# Minibinder edits against an Rrf2 family transcriptional regulator

The target is an Rrf2 family transcriptional regulator from Pseudomonadota.

Target sequence: MRLTDYTDYSLRVLLYLSVRPSGLSTIQEISDAYGISKNHLMKIVQQLGELGWVETVRGRNGGLRIASRSRDLTIGDVVRKTENDFAVVGCFAEPDDTARQRCVIQPACRLRGVFAAARDAFLAELDKHTVGELTHPANELARLLGIVSVPAGAFVPVRASS

Starting binder: QSLYQYYFEIVYNLSQQIKATQARLMRVQARVARRPTPADKRLVRRLQRRLRRLVRRFLIAERKADAADEAQFQEFIRKRAAKHGGKHHKKKNQ

Co-folded model of the target and the binder:
């Protein structure tokens, strides 16, 4: 079982913006940090903006920042919004065709309850962790993401010409 | 504003100043390599001193940001344990 690319990229954007507690970031900066195309990130940012998790500032000096409440989002909160229905088996999915999608043992079937409990346990584990918690260790992540960078030559004295 | 946010802003601002100072130092050094003047040689030394001062302050601010982040993280762990693991008695008295 694998979560979608939209879930993966949404979590990466929220983490990037959460590691930078103030200031604005660009889609280009996030693209460079993760190697995700700008086109994919534009779609992700639009969705996160519609959810109220990311704020956009228009203009020449504009950009993106985390919305004030988004550090308190659990990973489960994110996954519930970015995944369609978490249907583990066909009988979880909302039927598109009523009679033909009904399982013959549905009135007495215990298997649906078992998978519902497993899905609930999966989400309950994700609910223990917030986006903000995942920014630890924050300075190391900021360096890895390129949010804070120091040129290597800054630590080595450079002599004037001899 | 959290203590971590406070020190992160200092770390970030110092990193920008270090980048700008290094870039200027490299330009002046290239100029000295082509046509040395006493004024440009003095400027190189001044920029080198500024760069060393900025780097020292950056490393200090970075350690303070790390400490603030660690404290914030440990407080979160304590609060989560209290919320989810509020067992009254220890069962190791056997």
């Amino acid at each position: 079982m694998r979560l979608t690319d939209y879930t993966d990229y949404s979590l990466r954007v929220l983490l990037y913006l959460s590691v930078r507690p103030s200031g604005l970031s660009t889609i280009q900066e996030i693209s460079d940090a993760y190697g995700i195309s700008k086109n994919h990130l534009m779609k992700i940012v639009q969705q996160l903006g519609e959810l109220g998790w990311v704020e956009t500032v228009r203009g020449r000096n504009g950009g993106l920042r985390i919305a004030s409440r988004s550090r308190d989002l659990t990973i489960g909160d994110v996954v519930r919004k970015t995944e369609n229905d978490f249907a583990v088996v066909g009988c979880f999915a909302e039927p598109d065709d009523t009679a033909r999608q009904r399982c013959v043992i549905q009135p007495a079937c215990r298997l649906r309850g078992v998978f519902a409990a497993a899905r609930d346990a999966f989400l309950a584990e994700l609910d223990k962790h917030t986006v903000g918690e995942l920014t630890h260790p924050a300075n190391e992540l900021a360096r890895l993401l390129g949010i804070v960078s120091v040129p290597a030559g800054a630590f080595v004295p450079v002599r004037a010409s001899s | 504003q959290s203590l971590y946010q406070y020190y992160f802003e200092i770390v970030y601002n110092l990193s920008q100043q270090i980048k700008a100072t290094q870039a200027r130092l490299m330009r002046v050094q290239a100029r000295v390599a082509r046509r040395p003047t006493p004024a440009d040689k003095r400027l190189v030394r001044r920029l080198q001193r500024r760069l060393r001062r900025l780097v020292r302050r950056f490393l200090i601010a970075e350690r303070k940001a790390d400490a603030a982040d660690e404290a914030q993280f440990q407080e979160f762990i304590r609060k989560r344990a209290a919320k989810h693991g509020g067992k009254h008695h220890k069962k190791k008295n056997q």

All structures and outcomes here are computed, so a prediction rather than an assay decides how each design ranks.

## Along the target from I147 to A154

The first design makes F58I in binder helix 2, where the phenylalanine rests against target V148 and V150. The F58I variant should bind about as well as the starting design, which remains the parent. I58 keeps V150 but loses V148, and the binder shifts, giving its D66 a salt bridge to target R143. New contacts may be offsetting the lost ones.

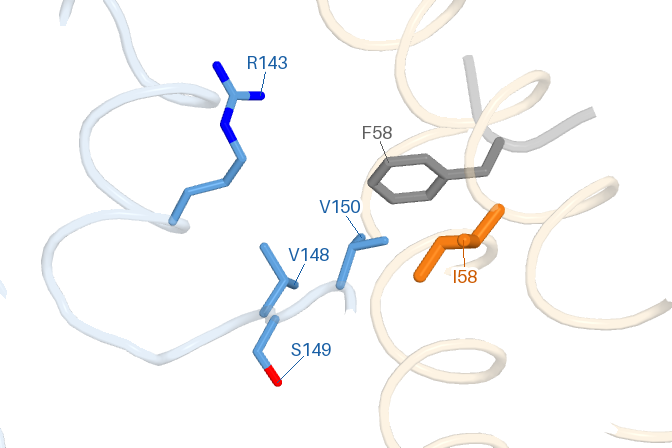
F58I beside target R143, V148 and V150, with the old side chain in gray, the new one in orange and target residues in blue. The close-ups each come from a single predicted structure, whose polar contacts are dashed; a bond that most other predictions lack is treated as absent in the text.

I18F enlarges a helix 1 residue that only grazes target V150, P151 and A154. It probably makes little difference to predicted binding and is not kept. The ring settles against target P151 and A152, but the pose moves and binder K19 and Q22 both lose P151, which looks like an even trade.

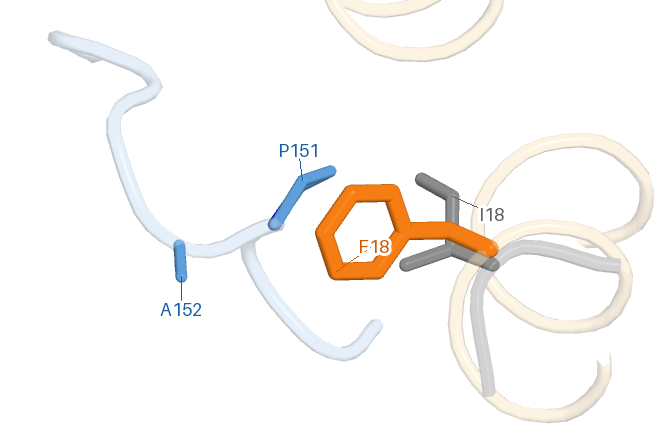
I18F near target P151 and A152, with the old binder laid onto the new pose.

Y12K replaces a helix 1 tyrosine in light contact with target R20, I147 and V148. When it is applied, binding is expected to weaken, so Y12 stays. The variant cannot be placed reliably on the target, leaving no contacts to interpret. One possibility is that a positive charge sits poorly beside an arginine and two hydrophobic side chains.

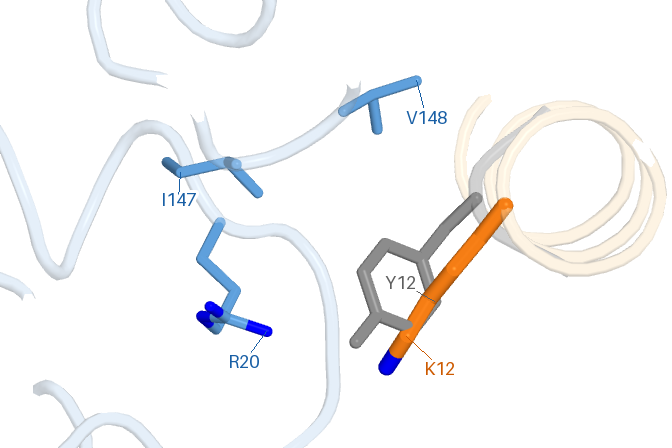
Y12K with target R20, I147 and V148.

Q22Y+F73H edits both helices: binder Q22 lies against target P151 and A154, and binder F73 against target E133 and H136. The predicted affinity comes out ahead, and this design becomes the parent. Y22 keeps both of the glutamine's partners and adds target G153, while H73 holds only H136. Binder Q5 and E70 lose their hydrogen bonds to target P21 and H136, respectively. A flat ring plausibly suits a patch of proline, glycine and alanine, but neither edit is tested alone, so neither can take the credit.

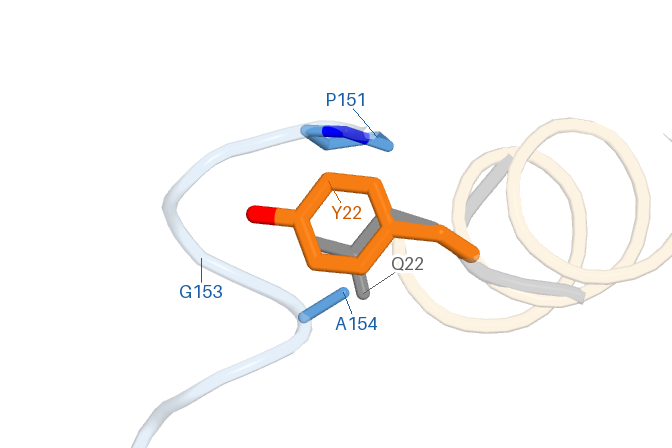
Q22Y with target P151, G153 and A154.

## Helix 1 near target P21 and A138

F8M changes a helix 1 ring that touches target R20, P21, A142 and V148. Following this edit, the binder is predicted to bind more weakly, and the parent keeps F8. M8 retains only P21, and binder Y12 loses a hydrogen bond to target R20. In this parent, methionine apparently finds nothing to replace the ring's contacts.

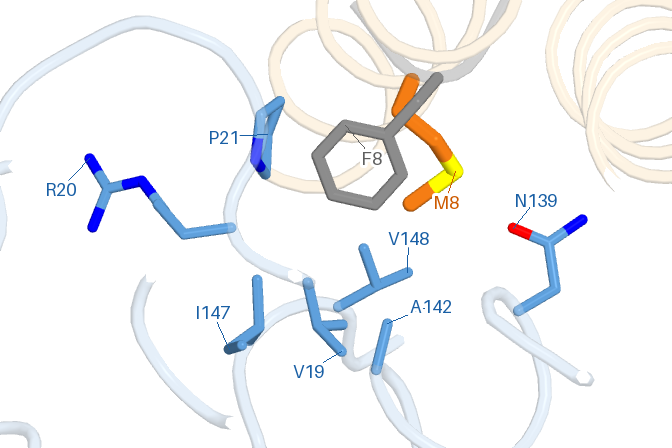
F8M among target R20, P21, A142 and V148.

Y4V shortens a residue near the binder's N terminus that leans on target A138. The variant should bind about as well as the parent and is not carried forward. V4 has no lasting contact with the target, which suggests that the tyrosine's net contribution is small.

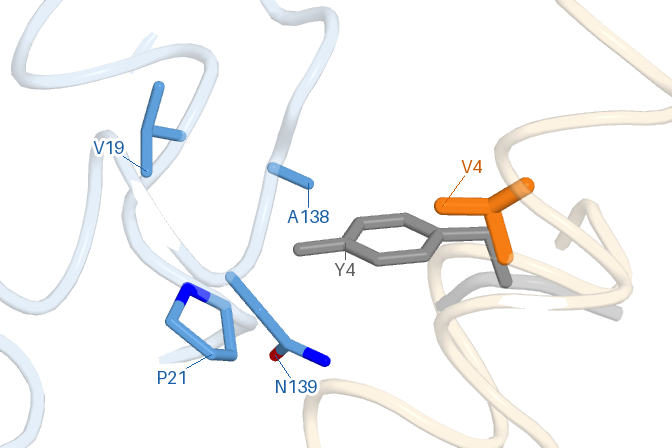
Y4V near target V19, P21, A138 and N139.

## Helix 2 and the target's C-terminal stretch

R52E reverses the charge of a helix 2 residue with no stable partner on the target. It probably leaves predicted binding unchanged, so the parent stands. E52 merely brushes target V158, and the position seems too peripheral for its charge to matter much.

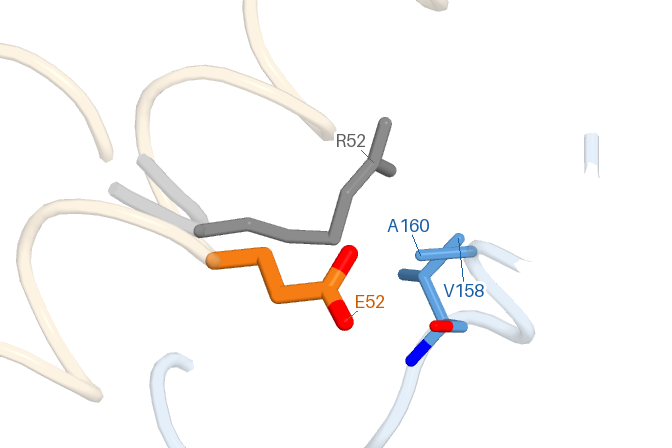
R52E near target V158 and A160.

F58V puts a small branched side chain in place of the binder ring that covers target V148 and V150. With this edit, the modelled grip on the target weakens, and F58 stays. V58 makes no consistent contact, and binder E62 and D66 lose their hydrogen bonds to target N139. Isoleucine still reaches V150 in the first design, so valine may simply be too short.

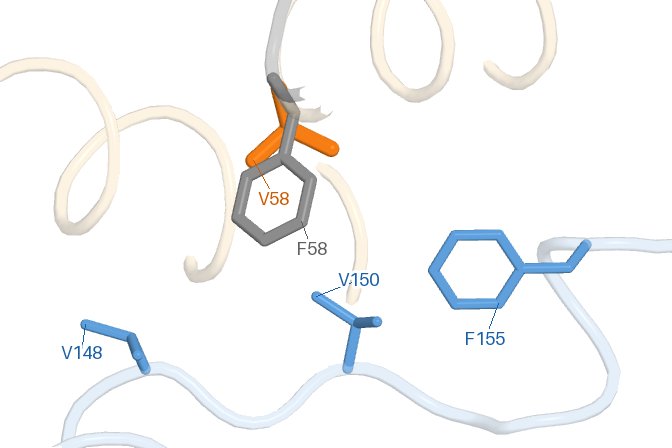
F58V with target V148, V150 and F155.

## Between target S22 and N139

F8D+D66N puts a charge where binder F8 meets target R20, P21, A142 and V148, and removes one from binder D66, which hydrogen bonds to and rests against target N139. Predicted affinity comes out far behind the parent's, and both edits are dropped. D8 touches only P21, and N66 hardly reaches N139. Burying a carboxylate among mostly nonpolar neighbors is a likely cost, although the lost hydrogen bond could also contribute.

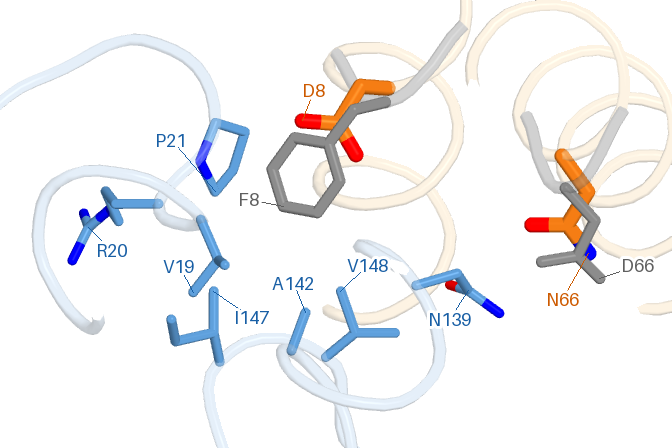
F8D+D66N with target R20, P21, N139, A142 and V148.

F8D+E9W pairs the same replacement of the ring with a tryptophan at binder E9, which just skims target S22. Following these edits, the binder is expected to bind far more weakly, and neither is kept. No trustworthy pose emerges to explain the result. F8D is the common suspect in these two large losses, but it is never tested alone.

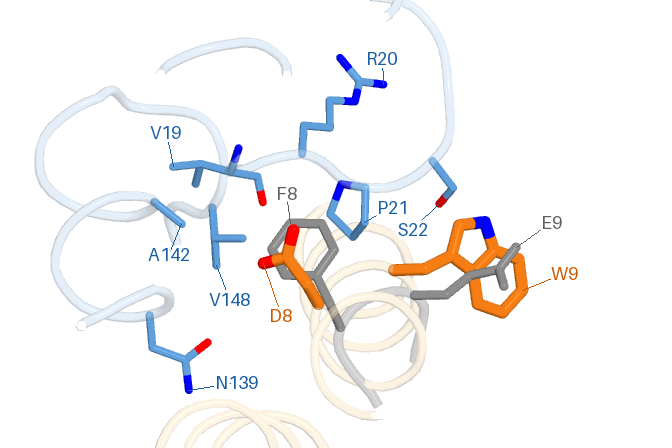
F8D+E9W laid onto the parent's pose, with target R20, P21, S22 and V148.

Y4L swaps the binder tyrosine on target A138 for leucine. The Y4L variant should bind more tightly in the prediction, and it becomes the parent. L4 stays against A138, and binder E9 gains a hydrogen bond to the backbone of target S22. Leucine may offer the reach that valine lacks, with less bulk than tyrosine, letting this end of the helix settle more comfortably.

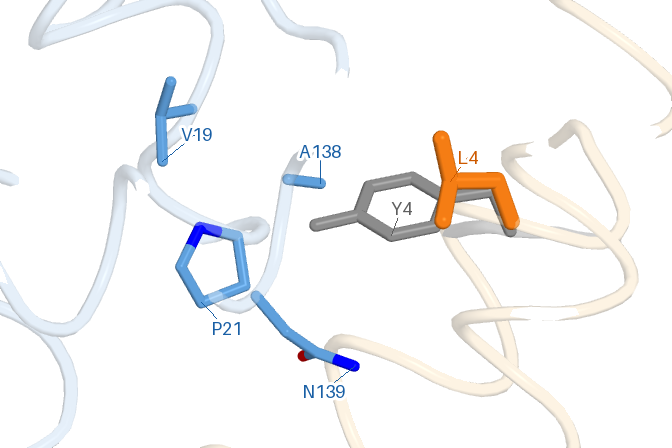
Y4L near target V19, P21, A138 and N139.

F8M is now made in the L4 parent, where binder F8 contacts target V19, P21, N139, A142 and V148. Here it probably improves predicted binding, and it is carried forward. M8 lies against target A138 and N139, whereas in the earlier F8M design it touches only P21.

The two parents differ only by Y4L, so the opposite outcomes point to coupling between binder positions 4 and 8, which sit one helical turn apart. A reasonable inference is that leucine leaves room for the flexible methionine to turn toward A138. An edit's ranking in one background need not hold once a neighbor changes.

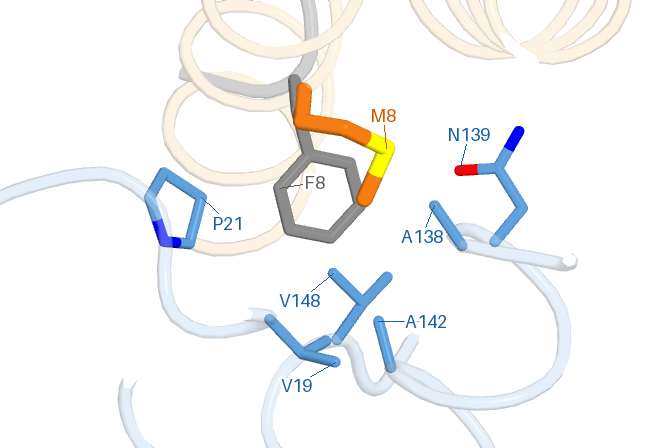
F8M with target P21, A138, N139, A142 and V148.

## Around target R143 and V148

F58I+E62W alters two helix 2 residues. Binder F58 sits on target V148 and V150, while binder E62 forms a salt bridge with target R143 and a backbone hydrogen bond to target N139. When both edits are applied, binding is predicted to weaken, so the parent is unchanged. I58 scarcely meets V150. W62 keeps the backbone bond and lies against N139 and R143, but cannot form the salt bridge. F58I alone is about neutral in the starting design, which casts suspicion on the lost charge pair, though the background here is different.

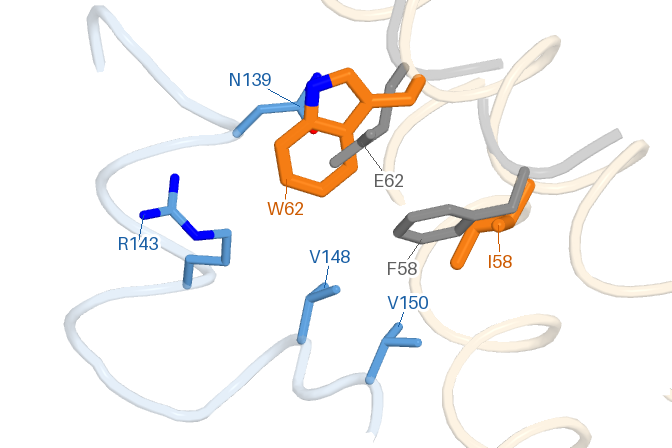
F58I+E62W with target N139, R143, V148 and V150.

V11S puts a small polar residue where the helix 1 valine presses on target V148. Its computed affinity comes out behind the parent's, and V11 stays. S11 makes only glancing contact with V148, and binder L4 comes off target A138. Binder Y12 picks up V148 and binder K19 hydrogen bonds to target S149, but these gains apparently do not make up for the lost hydrophobic contacts.

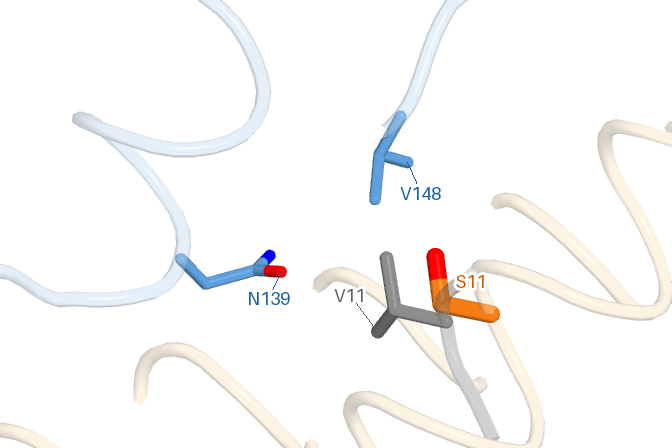
V11S beside target N139 and V148.

V11E replaces that same valine on target V148 with a longer, charged side chain. Following V11E, the binder is predicted to bind more weakly, and the edit is dropped. E11 still contacts V148 and adds a hydrogen bond to target N139, while binder L4 loses target A138 and binder E9 loses a hydrogen bond to target S22. The new bond may not repay the cost of stripping water from a carboxylate. Together with V11S, this suggests that the site prefers a nonpolar side chain.

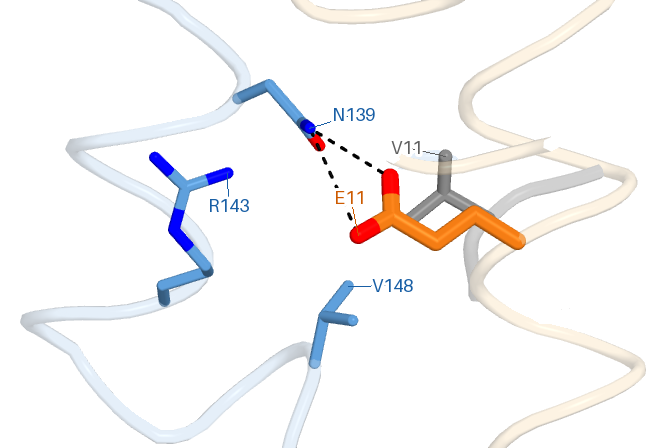
V11E beside target N139, R143 and V148.

## The whole interface

The best design overall carries Y4L+F8M+Q22Y+F73H. It is predicted to bind far better than the start, and its interface is modelled with confidence.

Final binder: QSLLQYYMEIVYNLSQQIKATYARLMRVQARVARRPTPADKRLVRRLQRRLRRLVRRFLIAERKADAADEAQHQEFIRKRAAKHGGKHHKKKNQ

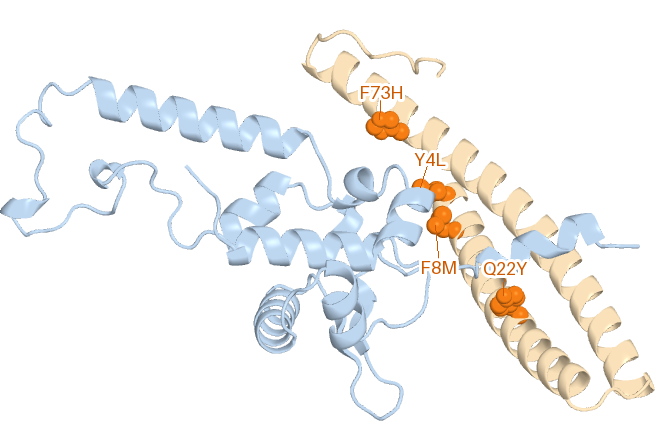
The final complex, with the target in pale blue, the binder in pale orange and the side chains changed by Y4L+F8M+Q22Y+F73H as orange spheres.

The predictions favor a binder that covers the target's stretch from I147 to F155 with nonpolar and aromatic side chains. On the binder, that means valine at 11 against target V148, tyrosine at 12 against target R20, P21 and I147, and a large hydrophobic residue at 58 reaching target V150. Binder L51, V55 and L59 extend that face over target A154 and F155. Binder Y22, on target P151, G153 and A154, and binder H73, on target H136, are favored as a pair. Near target A138 and N139, the preferred binder combination is leucine at 4 with methionine at 8.

Helix 2 supplies much of the polar contact in the model. Binder E62 pairs with target R143, binder D66 hydrogen bonds to target N139, binder D69 bonds to target H136 and the A138 backbone, and binder R80 pairs with target E133. None of these is edited alone, so their individual worth is uncertain.

The predictions disfavor serine or glutamate at binder position 11, lysine at 12, valine at 58, and methionine at 8 while tyrosine occupies 4. They also disfavor F58I+E62W and, most strongly, both designs with aspartate at 8. Positions 18 and 52 each tolerate the one substitution tried, with no predicted gain.